A binder for this VOC family protein from Endozoicomonas faces a chemically mixed site. Aromatic and aliphatic side chains from a helix and several strands lie among charged groups and exposed backbone. Covering the nonpolar surface releases water, but any polar group buried along with it needs a new partner. The structures described here are computed rather than measured, as is every verdict on whether binding rises, falls or holds.

The target's sequence is MIAENLFGPVRQWGFLVKDLDHAMSQWHDVMGVGPWWGYRNVPLETEVNGKAYEVRMDVGLAFQNGVQIELIQQTNNVPSPYSDFFLHSDEKQVFHQIAFFAPDIELALEKARNAGLVEVGLCKTPLQRFYYLNAPWLGNTVIELMEVNDSFVSGYEFCAREAASWDGSNPYRLISL

The starting binder, a 70-residue minibinder, is MEGKYTVEFTLVSGGKTKTVTAPVPSEERAEDLIAFVSFRFSRIDLGDDDDDGQDKLVKIAEQIIDIFLQ

The binder lays its first helix across the site, with F36, F39 and R40 in the middle. The loop that follows and a second helix cover the strand near the target's C terminus. Each design mutates the incumbent, the best binder so far, and is compared with it.

Mutating I to Q at position 44 is predicted to be deleterious. The loop isoleucine rests on the target's Y39 and L177, and with glutamine no reliable complex emerges. An amide is probably a poor substitute for hydrocarbon between two largely nonpolar neighbors.

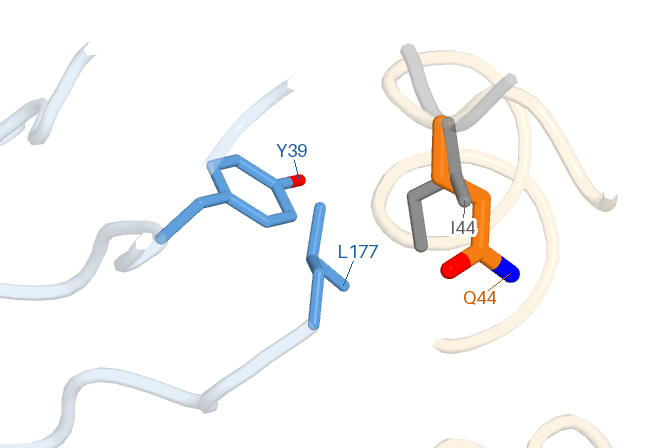
I to Q at position 44 beside the target's Y39 and L177, with the old side chain gray, the new one orange and target residues blue. Dashes in these pictures mark polar contacts in a single prediction; the text goes by what most predictions agree on, which may be fewer bonds.

F to L at position 68 is disfavored by the calculation. The phenylalanine, on the second helix, meets the target's F158, whereas the leucine variant cannot be placed with confidence. Leucine is also hydrophobic, so the ring's reach or flat face may be what matters.

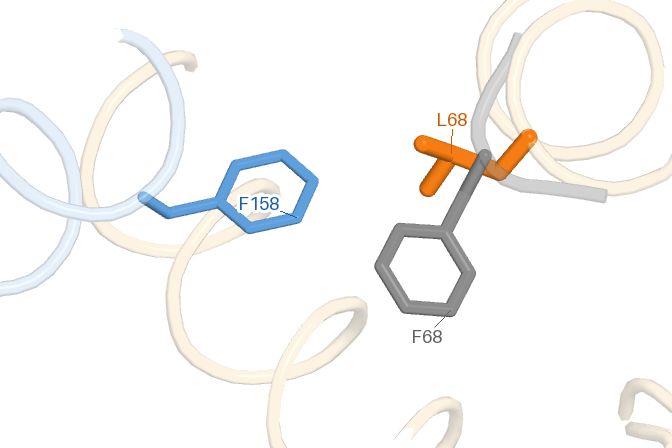
F to L at position 68, with the target's F158.

I to W at position 67 is predicted to be neutral, and the incumbent stays. Isoleucine touches the target's R173 and I175, and the indole adds W37 and L174. However, hydrogen bonds from the binder's R40 and Q63 disappear, which may offset the wider coverage.

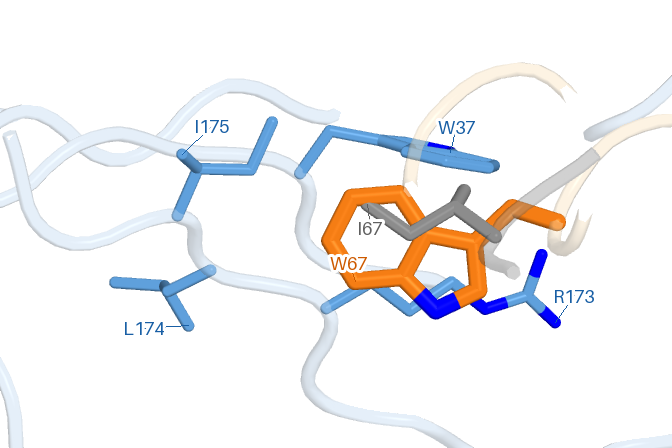
I to W at position 67, with the target's W37, R173, L174 and I175.

A design combining F to L at position 36, D to E at 45, I to M at 67 and F to L at 68 is predicted to be deleterious. It has no dependable pose. Two rings that lay against the target's F158 are gone, and although the mutation at 68 was disfavored alone, the shares of the others are unknown.

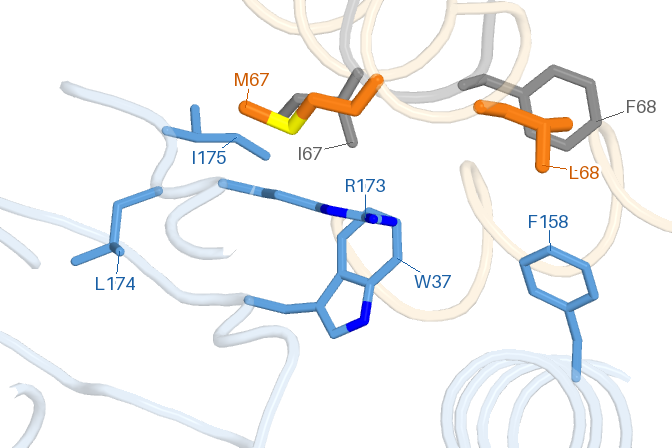
I to M at position 67 and F to L at 68, near the target's W37, F158, R173 and I175.

F to I at position 39, S to Y at 42, D to I at 45 and F to I at 68 are together strongly disfavored. Again the binder's placement is uncertain. In the incumbent, F39 lies along the target's helix from F152 to C159, while S42 hydrogen-bonds to T125 and Q128. Lost rings or crowding at the serine's site could each contribute.

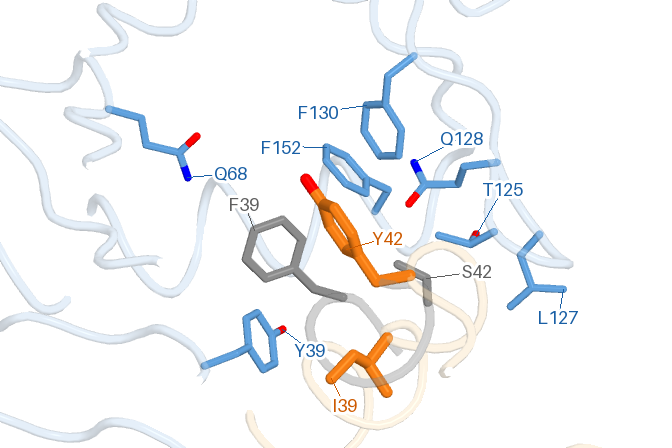
F to I at position 39 and S to Y at 42, laid onto the earlier pose near the target's T125, Q128 and F152.

For I to F at position 64, the predicted effect is neutral, and the mutation is not kept. The ring retains the contact with the target's I175 and reaches its Y39, but the binder's R40 loses its side-chain hydrogen bond to that tyrosine. Gain and loss plausibly cancel.

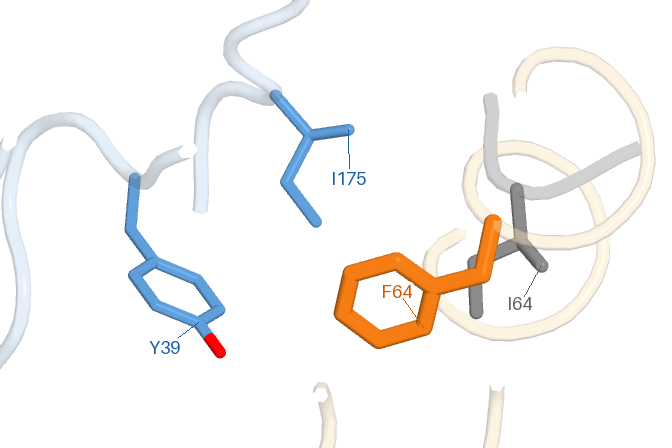
I to F at position 64, with the target's Y39 and I175.

R to F at position 40 is strongly favored by the calculation, and this design becomes the incumbent. Arginine lies among the target's W37, Y39 and I175, hydrogen-bonding to Y39 through both backbone and side chain. Phenylalanine keeps the backbone bond and all three neighbors, and adds G38. Nearby, the binder's F39 now reaches the target's L61. The likely advantage is that a flat, uncharged ring fills this hydrophobic spot without the cost of stripping water from a guanidinium group.

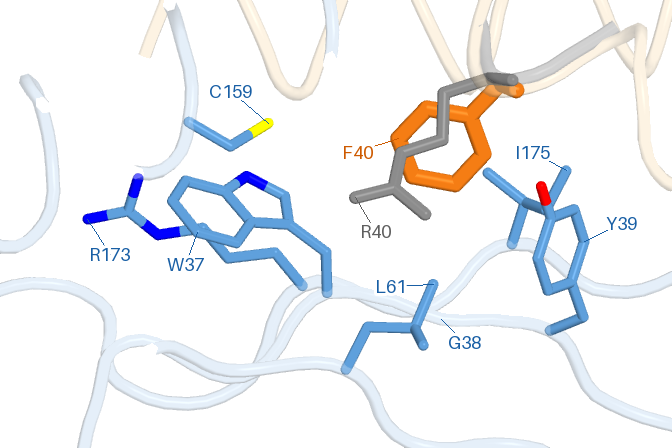
R to F at position 40, among the target's W37, G38, Y39 and I175.

F to I at the same position is predicted to be strongly deleterious. Isoleucine touches only the target's Y39, giving up W37, G38, I175 and the backbone hydrogen bond. In this background, at least, a short branched side chain seems unable to stand in for the ring.

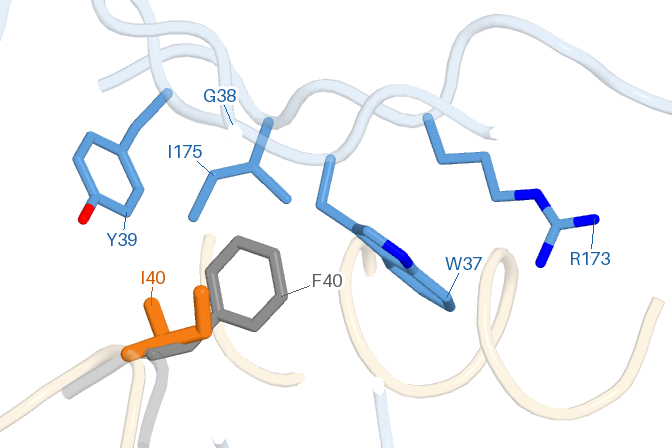
F to I at position 40, with the target's W37, G38, Y39 and I175.

R to D at position 29 leaves predicted binding about the same and is not adopted. The arginine paired with the target's E162 in the starting complex, but in the incumbent it only grazes that residue and F158. Aspartate makes no lasting contact. Tolerance of a reversed charge suggests that the pairing now contributes little.

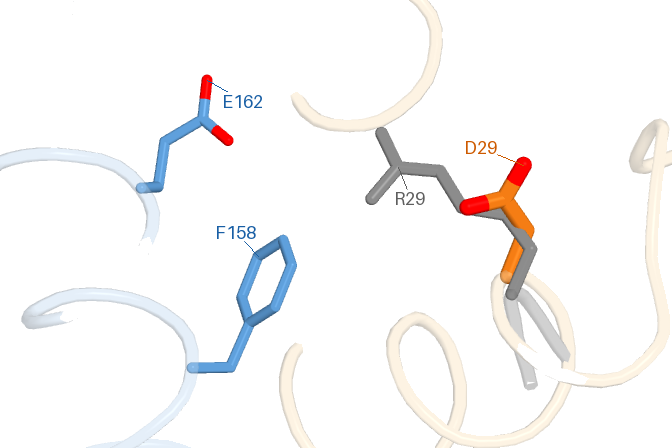
R to D at position 29, near the target's F158 and E162.

D to Q at position 32 is predicted to be neutral, so aspartate remains. Glutamine still leans on the target's F158 but forfeits the salt bridge to R161. An ion pair at the edge of an interface competes with water, which may explain why this one is dispensable.

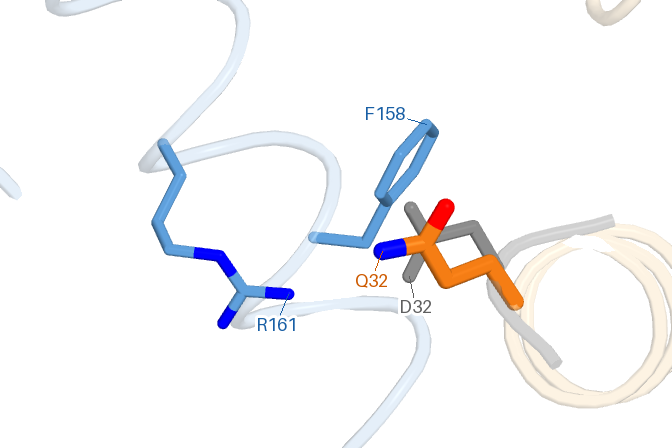
D to Q at position 32, with the target's F158 and R161.

R to P at position 29 is disfavored by the calculation. Like aspartate, proline has no stable partner on the target, so its own contacts do not explain the difference. It lacks a backbone NH and may distort the first helix, along which the binder's F40 loses touch with the target's G38.

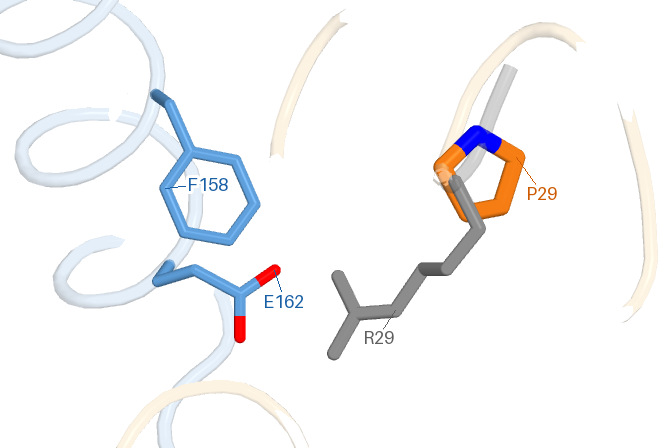
R to P at position 29, near the target's F158 and E162.

Changing F to V at position 36 is predicted to be deleterious. The ring spans the target's W37, F158 and C159, while valine reaches only the first two. Its smaller volume and poorer helix propensity are both plausible causes.

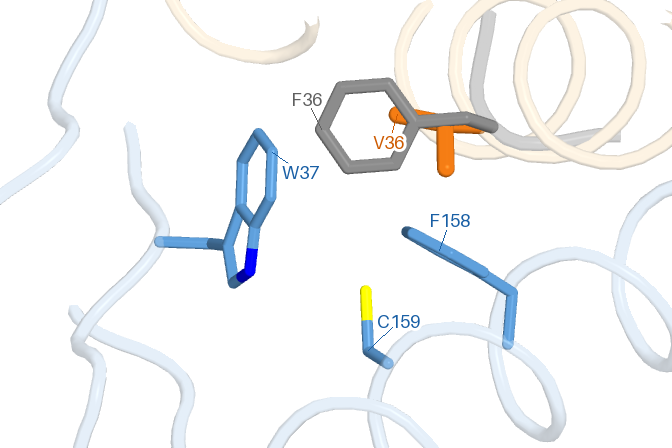
F to V at position 36, with the target's W37, F158 and C159.

The calculation strongly disfavors a design with F to S at position 36, F to W at 40, D to T at 45 and Q to K at 63. Tryptophan preserves the contacts of F40 and adds the target's R173. Serine, however, retains only F158 of its three neighbors, and lysine loses the hydrogen bond to the backbone of the target's S176. Shrinking position 36 is a reasonable suspect, given valine's result, but tryptophan cannot be judged separately.

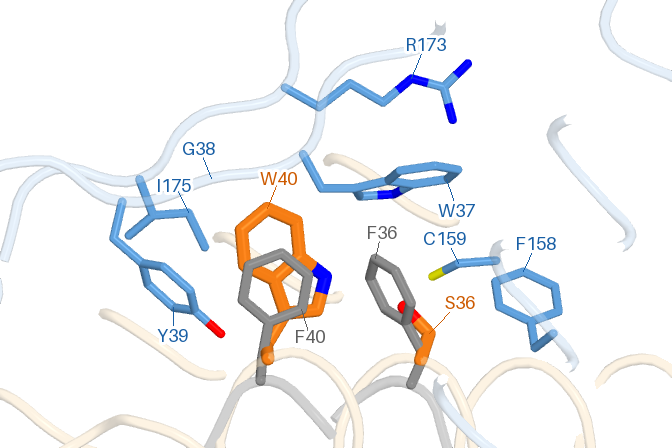
F to W at position 40 and F to S at 36, with the target's W37, Y39, F158, C159 and R173.

R to Q at position 29, F to Y at 39, G to D at 47 and I to V at 60 are jointly predicted to be beneficial, and all four pass into the new incumbent. The binder's new tyrosine stays against the target's F152, G155 and Y156, lets go of L61 and gains a hydrogen bond to Q68. The binder's Q29 and D47 have no regular target contacts, and V60 only brushes the target's I175 and L177. A hydroxyl finding a partner beside a well-packed ring is an attractive explanation, though no design isolates it.

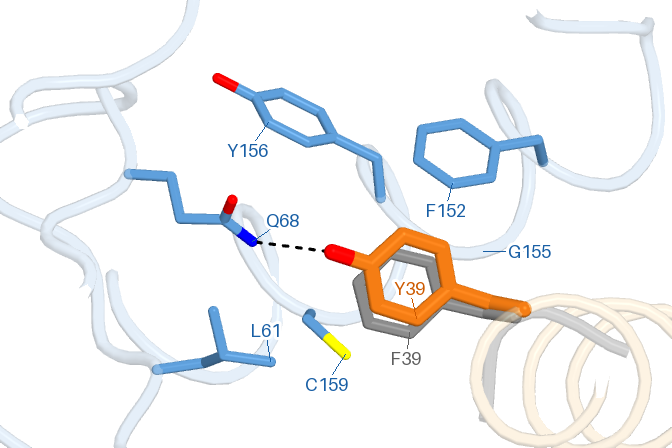
F to Y at position 39, with the target's L61, Q68, F152, G155 and Y156.

F to R at position 40, D to R at 45, Q to S at 54 and D to E at 66 are disfavored as a set. The restored R40 hydrogen-bonds to the target's G38 and Y39 but lacks the ring's packing with W37, C159 and I175. The binder's R45 gains a salt bridge to the target's E54, and the other two positions lie off the interface. The added polar bonds apparently fail to repay the lost packing, in line with the earlier comparison at 40.

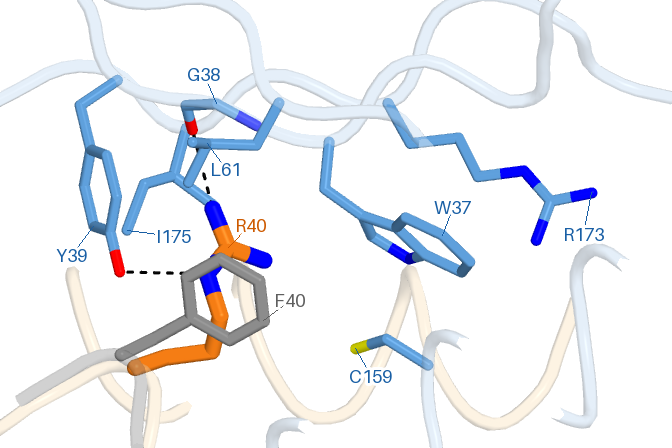
F to R at position 40, with the target's W37, G38, Y39, C159 and I175.

A to F at position 35, I to V at 44, L to Q at 46 and F to L at 68 are together predicted to be strongly deleterious. The binder shifts. Its F35 lies on the target's G155 and F158, where alanine had met S154, and its L68 moves to the target's W37. The mutated loop nearly releases the target's L177, and the binder's Y39 loses its bond to the target's Q68. Added bulk at 35 may displace the helix, but weakened packing elsewhere could matter as much.

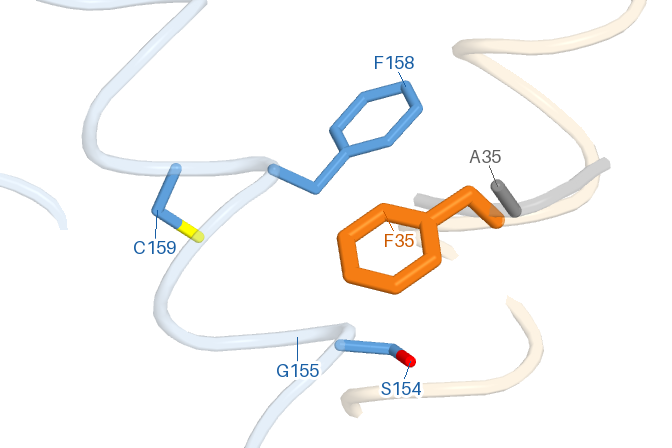
A to F at position 35, with the old binder laid onto the new pose beside the target's S154, G155 and F158.

Y to V at position 5, F to I at 40, D to G at 45 and D to E at 51 are predicted to be neutral overall, so the incumbent stands. Isoleucine again touches only the target's Y39, and positions 5 and 51 make no steady target contact. Glycine removes a carboxylate from beside the target's E45 and forms a backbone hydrogen bond with its P43. This may compensate for the ring, whose loss alone was so costly, although the accompanying mutations and changed background leave that uncertain.

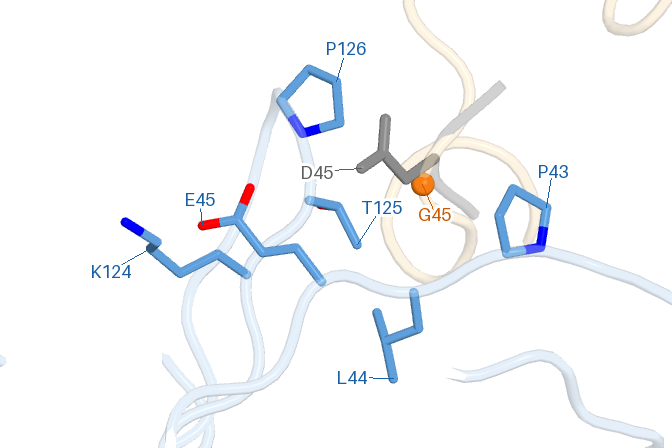
D to G at position 45, near the target's P43, E45 and P126.

The best design carries R to Q at position 29, F to Y at 39, R to F at 40, G to D at 47 and I to V at 60. The calculation strongly favors it over the starting binder and models its interface with confidence.

Its sequence is MEGKYTVEFTLVSGGKTKTVTAPVPSEEQAEDLIAFVSYFFSRIDLDDDDDDGQDKLVKVAEQIIDIFLQ

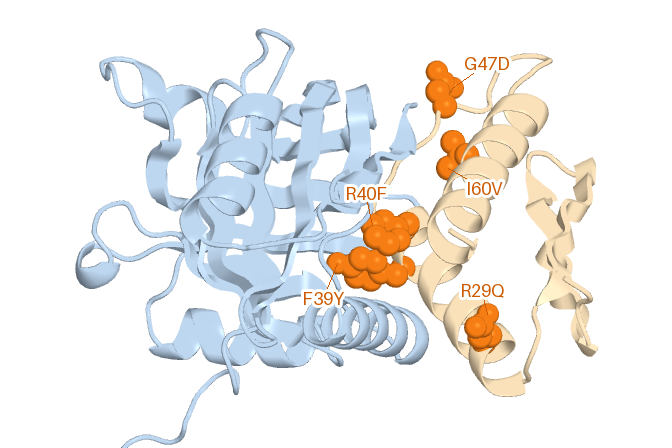
The final complex, with the target pale blue, the binder pale orange and side chains that differ from the start as orange spheres.

For this target, the predictions favor an aromatic center. The clearest gain is phenylalanine at binder position 40, against the target's W37, Y39, C159 and I175. Rings at 36 and 68 cover the target's F158, and tyrosine at 39 belongs to the best combination, packing on the target's helix while bonding to Q68. Around them, the best model keeps a hydrophobic side chain at 44, a small one at 35, and polar links from the binder's S42, R43 and Q63, though those at 35, 42, 43 and 63 are never varied alone.

The predictions discourage shrinking the rings, placing arginine at 40 or glutamine at 44, and introducing proline at 29. Extra bulk at 64 or 67 brings no computed gain, and the charges at 29 and 32 appear replaceable. Glycine at 45 remains a possibility to test alone, with the ring at 40 left in place.